Sequence changes in a minibinder against an Acetobacteraceae ester cyclase

The target was an ester cyclase from Acetobacteraceae: MSPAEEANAAAIRAFYAELWEQGDLSRLPALMHEEVAFQGTFGQVMRGHDAFAAYVRSVRLAFSEYRCDVRDLLAQDDRVAARVGFSGRHEAGPFLDFPPTGRNLTWEGVGFFRLEAGRIRHLWVMGDMLGLLGQLKG

The starting binder: GLQEQVDEIVDLYQEALETNDYQLYQKAVTRTYVFFSDNDSLKDSPEMVKARADLKSRLDKVFAAHPGNDQFRGIIRALF

Co-folded model of the target and the binder:
Amino acid sequence: MSPAEEANAAAIRAFYAELWEQGDLSRLPALMHEEVAFQGTFGQVMRGHDAFAAYVRSVRLAFSEYRCDVRDLLAQDDRVAARVGFSGRHEAGPFLDFPPTGRNLTWEGVGFFRLEAGRIRHLWVMGDMLGLLGQLKG
Amino acid sequence: GLQEQVDEIVDLYQEALETNDYQLYQKAVTRTYVFFSDNDSLKDSPEMVKARADLKSRLDKVFAAHPGNDQFRGIIRALF
């Protein structure tokens, strides 16, 4: 694995650990390109740091405990793919239009990233939406 | 009743596609899931069969009017 590929892998691990698990959005400019494009599970595209920060906040606000675990990661050239486990206690705010359920939710997602100069330029993500809806519905 | 729920769902899909609003996409998917889940015990009743067919027909028209979001279309198709 090249030094650039190793740096890209480390950047994606930091993306999940620092932005998502820790909620430290001050790290966003170091990890993501100013013109980053994010494609979510529903196919919508959001652009830029402000839109991404708002998205992270909206998800994390639903949980009192939010955890993010990179379970598998492959880096090649300017691309990284990651399989990620998420968990959280759904008690702090709405999630997927469900009011707080009090449940501990667990789900997986996949992210496909392209980096430029060690920062995320484009990402596409998909999560286990049907599994989440089943847990939230009960 | 069922007609009101179908109307609400169709309106959500239309607004989501017109505005490209992530929260509306979430709400539309969730309301569709809940609609089928809440009525699963009645899935073979004449009323539910008609409502499901009406919902599908109306959503097909909404998607035809808003080409390009194949990922969202695929998610919705999977809920039926």

All structures and outcomes here were computed by a prediction model, not measured, and real binding may differ.

In the first trial, the N69->L change, swapped into the starting binder, left predicted binding about the same. This loop asparagine only grazed target F42 and G43, and leucine brushed those two and Q44 just as lightly. Neither side chain seemed to contribute much, and the start remained the running best.

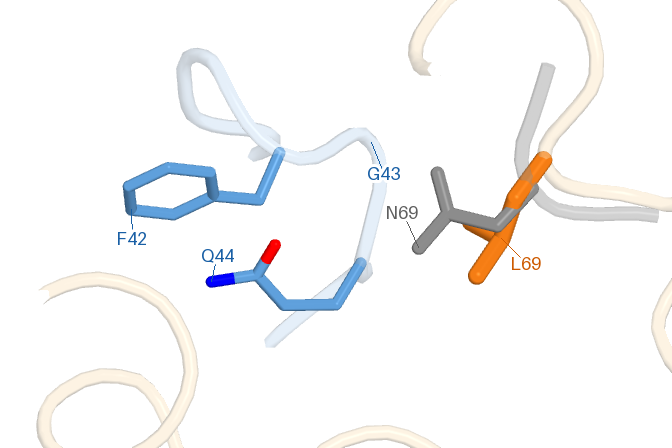
N69->L beside target F42, G43 and Q44, with the old side chain gray, the new one orange and target residues blue. Throughout, dashed lines are the polar contacts of just the one model drawn; only those that persist from model to model count as bonds in the text.

The pair Q26->S/Y33->L fell far short of the running best in the prediction. On the binder's second helix, Q26 had rested against target F42 and L96, and Y33 against the target helix bearing L133, G134 and K137. The variant could not be placed reliably. Shortening both side chains probably removed support from two patches, though either change could have been responsible.

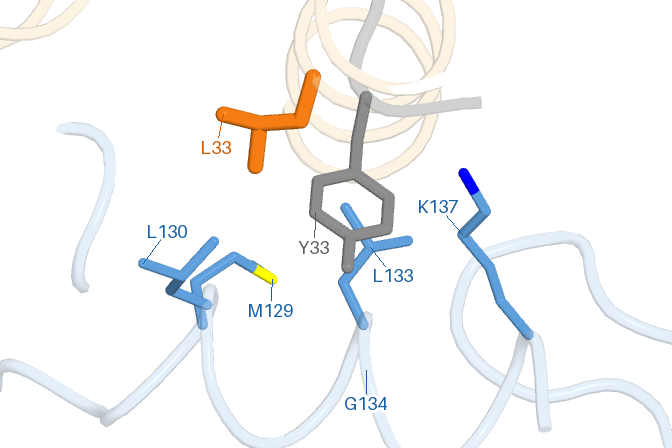
Y33->L with target M129, L130, L133, G134 and K137.

Taken alone, S37->T was expected to bind about as tightly as the running best. The serine, on the second helix, lay against target K137, whereas threonine hardly met it. That contact apparently mattered little, and the serine stayed.

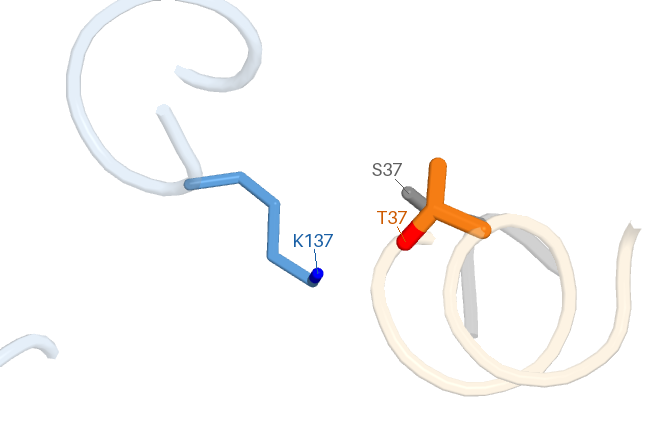
S37->T next to target K137.

After Y22->F, the binder was predicted to hold the target more tightly, and this became the running best. Near the start of the second helix, tyrosine had contacted target F42, Q44 and Y55, while phenylalanine settled against Y55 alone. The contacts did not explain the gain, though shedding a hydroxyl may have suited this partly aromatic surface.

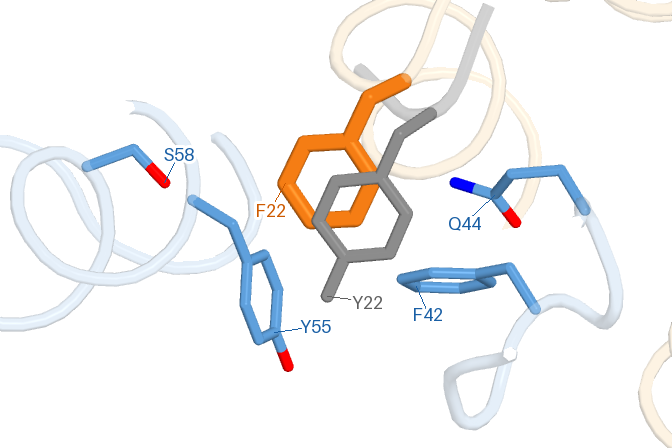
Y22->F among target F42, Q44, Y55 and S58.

With V29->F/R31->P, modelled affinity fell sharply, and no dependable binding arrangement emerged. Binder V29 had sat against target F42, while R31 only skimmed target D97. Phenylalanine may have crowded the valine's space, and proline, which lacks a backbone amide hydrogen, may have disrupted the second helix. The trial could not separate these possibilities.

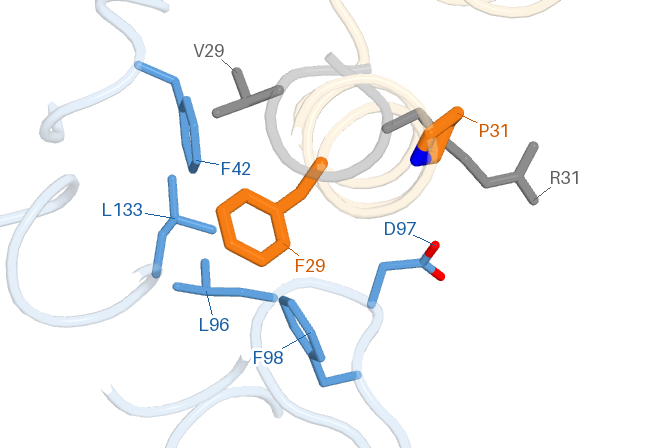
V29->F/R31->P laid onto the earlier design's pose, with target F42, L96, D97, F98 and L133.

Introduced into the running best, K27->N severely impaired predicted binding. The lysine, on the second helix, had lain against D97 in a target loop, and without it the binder's placement became uncertain. Asparagine is shorter and uncharged, so the likely loss was reach and positive charge beside that aspartate.

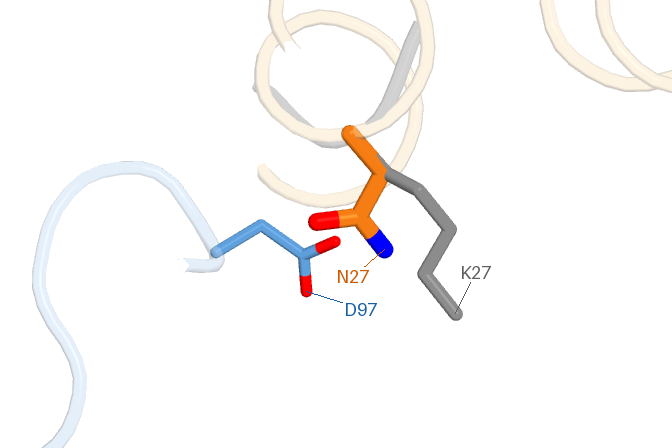
K27->N superimposed on the earlier design's pose, near target D97.

The N20->L variant underperformed the running best in the model. The binder's loop asparagine had made glancing contact with target Q44, and leucine found no lasting partner. A polar side chain may be preferable at this edge, or asparagine may have helped shape the loop.

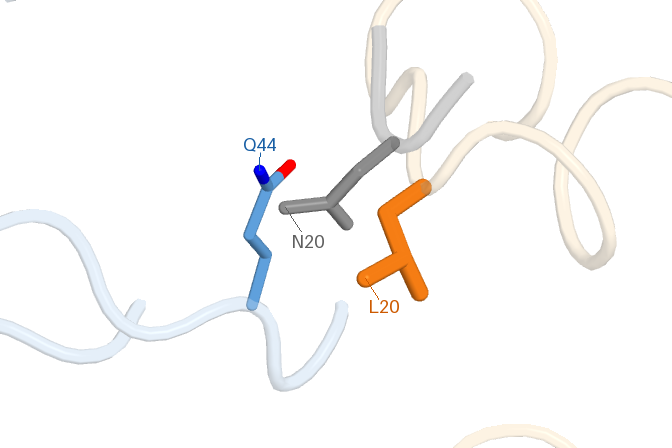
N20->L near target Q44.

On its own, N69->V was expected to bind less tightly than the running best. In the design carrying F22, binder N69 hydrogen-bonded to the backbone of target F42 and lay against G43. Valine kept neither contact, although binder Y33 and L79 picked up target G134 and L130, respectively. The lost bond could explain the contrast with the earlier leucine, which had replaced an asparagine that was scarcely engaged.

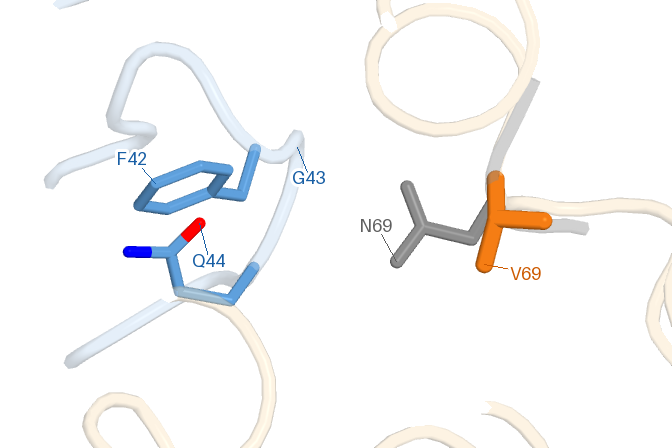
N69->V with target F42, G43 and Q44.

After F22->L, the modelled binder held on more loosely than the running best. Leucine kept target Y55 and added F42 and M46, while binder N69 came away from target G43. Touching more residues was evidently not enough; in this background the flat ring may have seated the binder better.

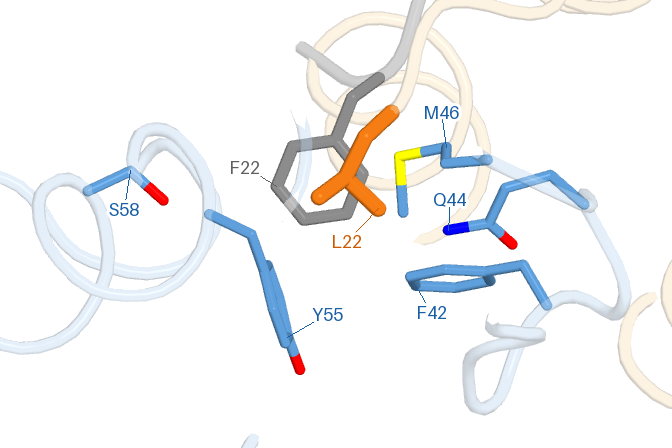
F22->L among target F42, Q44, M46, Y55 and S58.

With Y25->R, predicted affinity rose greatly, and arginine joined F22 in the running best. Like the tyrosine, it reached from the second helix to target F42 and Q44, but it also hydrogen-bonded to the F42 backbone. Arginine offers a long aliphatic stem for packing and a tip well suited to backbone carbonyls. That combination plausibly outweighed the packing lost between binder N69 and target G43, and between binder Q71 and target T41.

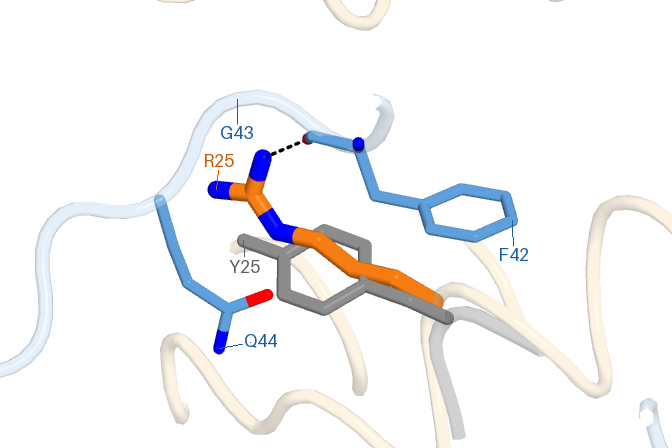
Y25->R beside target F42, G43 and Q44.

Swapped into this running best, N20->I/R25->E badly weakened computed binding. Binder N20 had by now formed a backbone hydrogen bond with target Q44, which isoleucine merely brushed. Glutamate hardly reached target F42 and could not donate arginine's hydrogen bond. Despite some new contacts elsewhere, binder F22 lost target Y55, binder V29 lost target F42, and binder Q71 lost its bond to target G40, suggesting that the pair had shifted the wider interface.

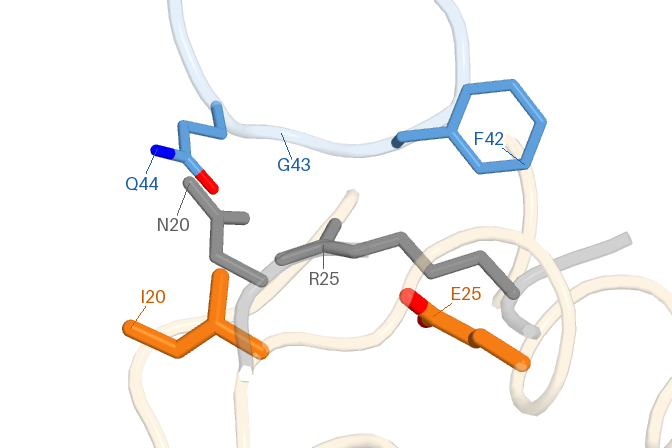
N20->I/R25->E with target F42, G43 and Q44.

The combination F22->W/K27->L ranked below the running best in predicted binding. Tryptophan retained target Q44 and Y55 and spread onto M46 and S58. Leucine stayed against target D97 and made a backbone hydrogen bond with it, but offered no complementary charge. Either the bulkier ring or the missing charge could have cost more than the new contacts returned.

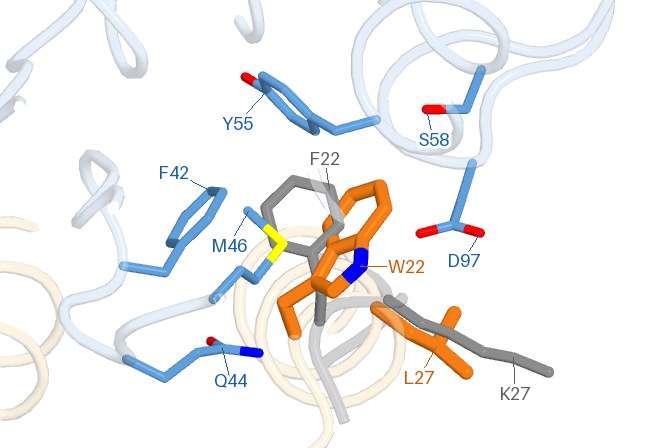
F22->W/K27->L with target F42, Q44, M46, Y55, S58 and D97.

By itself, V29->L was predicted to bind less tightly than the running best. Leucine kept the valine's contact with target F42 and extended to L133, and binder F22 also gained target F42. These contacts gave no clear reason for the decline, although the site may simply favor a compact side chain.

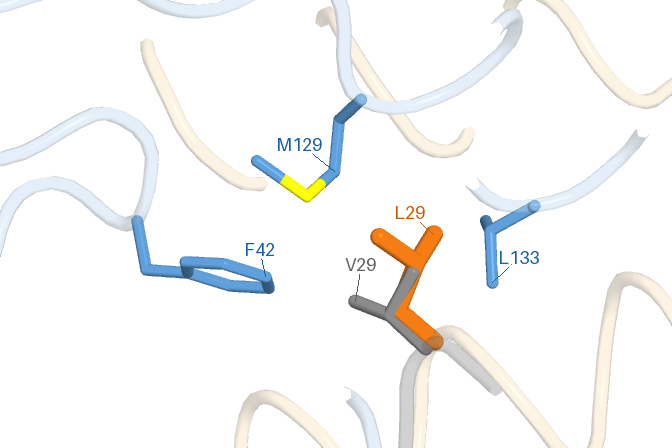
V29->L with target F42, M129 and L133.

After F22->L/K27->R, the binder was expected to grip the target more tightly, and both changes entered the running best. Where phenylalanine had leaned on target Q44 and Y55, leucine met F42 and Y55 and formed a backbone hydrogen bond with Q44. Arginine preserved lysine's contact with target D97 and added a salt bridge. Since leucine alone had fared worse, the salt bridge is a tempting explanation. However, that earlier trial preceded binder R25, and K27->R was never tried alone, so the credit belonged to the pair.

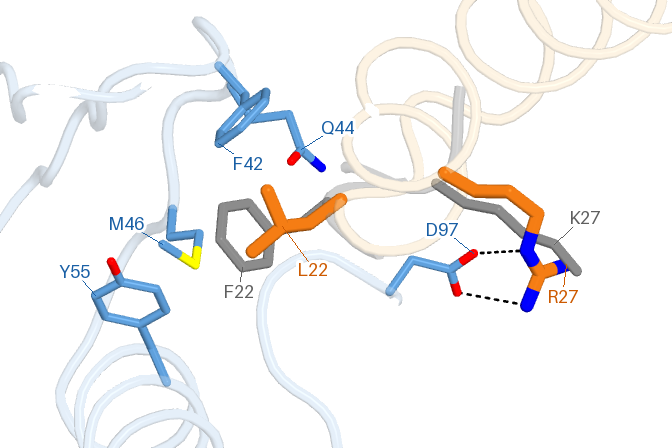
F22->L/K27->R with target F42, Q44, M46, Y55 and D97.

With L22->M/T30->G, computed affinity dropped steeply, leaving no trustworthy model of the complex. Binder L22 had engaged target F42, Q44 and Y55, while binder T30 had hydrogen-bonded to the backbone of target L96 and nestled against D97 and F98. Glycine removes the side chain and tends to destabilize helices, which makes it a plausible cause, but the more flexible methionine could also have contributed.

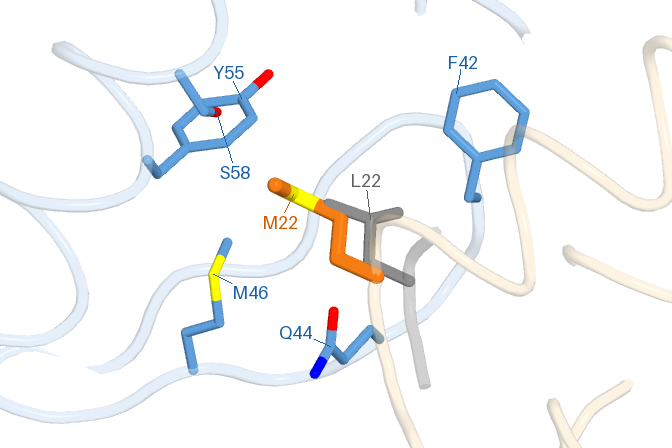
L22->M among target F42, Q44, M46, Y55 and S58.

Placed in the running best, D21->T/Q71->A impaired predicted binding. Binder loop position 21 only grazed target Q44 with either residue. Q71, on the binder's fourth helix, had hydrogen-bonded to target W124 and the backbones of G40 and T41, while resting on G43 and M126. Alanine managed only faint contact with target Q39 and G43. Losing that polar network seemed the likelier cause, though it was not isolated.

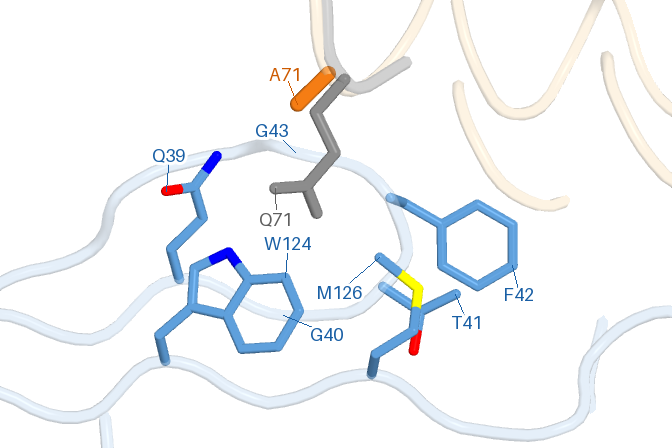
Q71->A with target Q39, G40, T41, F42, G43, W124 and M126.

The pair R25->T/R27->K stood far below the running best in the prediction. Threonine still touched target F42 and Q44, but traded the bond to the F42 backbone for one to Q44. Lysine stayed beside target D97 without a salt bridge, which binder R31 supplied instead, and binder F72 lost target F42. The result fitted a need for arginine's reach at one or both positions.

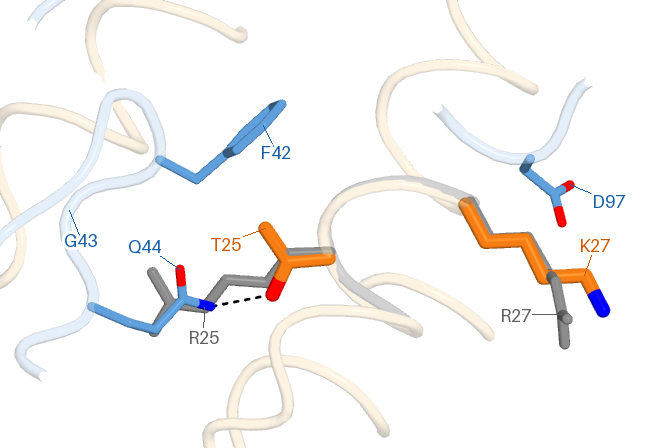
R25->T/R27->K with target F42, G43, Q44 and D97.

Taken alone, D38->Y was expected to bind less tightly than the running best. The aspartate, far along the second helix, had formed a salt bridge with target K137, which tyrosine scarcely touched. Binder Y33 and V34 also lost target G134 and K137, respectively, although binder A78 gained target L130. The charge pair probably helped hold this end of the helix in place.

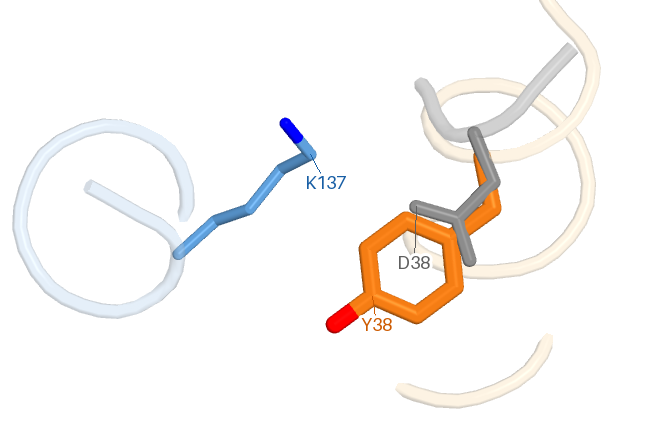
D38->Y next to target K137.

The best design overall came from the F22->L/K27->R trial. It differed from the start by Y22->L/Y25->R/K27->R and was predicted to bind far better.

Its sequence was: GLQEQVDEIVDLYQEALETNDLQLRQRAVTRTYVFFSDNDSLKDSPEMVKARADLKSRLDKVFAAHPGNDQFRGIIRALF

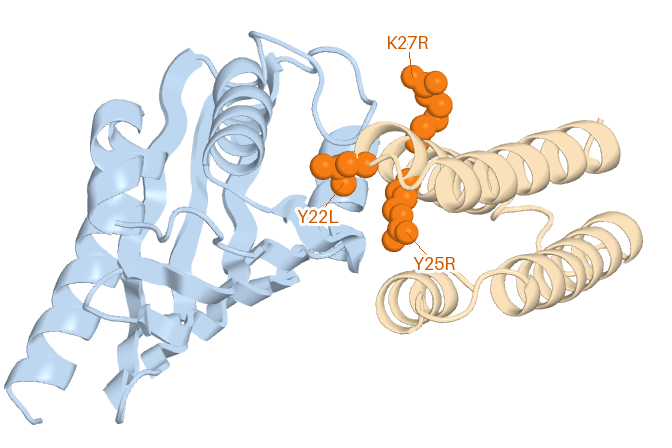
The whole final complex, with the target pale blue, the binder pale orange and the side chains from Y22->L/Y25->R/K27->R as orange spheres.

For this target, the predictions favored a binder that surrounds target F42 with packing and hydrogen-bonds to the backbone nearby. Binder L22, R25, Q26, V29, F72 and I75 supplied the packing, while arginine at 25 and glutamine at 71 made the bonds to that loop. Binder position 22 suited a moderately sized hydrophobe against target Y55, either phenylalanine or, alongside R25 and R27, leucine. The target loop from L96 to F98 favored a long, positive side chain at binder position 27, with binder T30 bonding to its backbone. Target K137 was best met by an acid at binder position 38, supported by binder Y33 and V34.

On the binder, the predictions argued against enlarging V29, removing the charge at 27 or 38, or making the loop asparagines at 20 and 69 hydrophobic, which was neutral at best. Less certainly, because they came in pairs, they also disfavored tryptophan at 22, a short or acidic residue at 25, glycine or proline within the second helix, and trimming Q26, Y33 or Q71.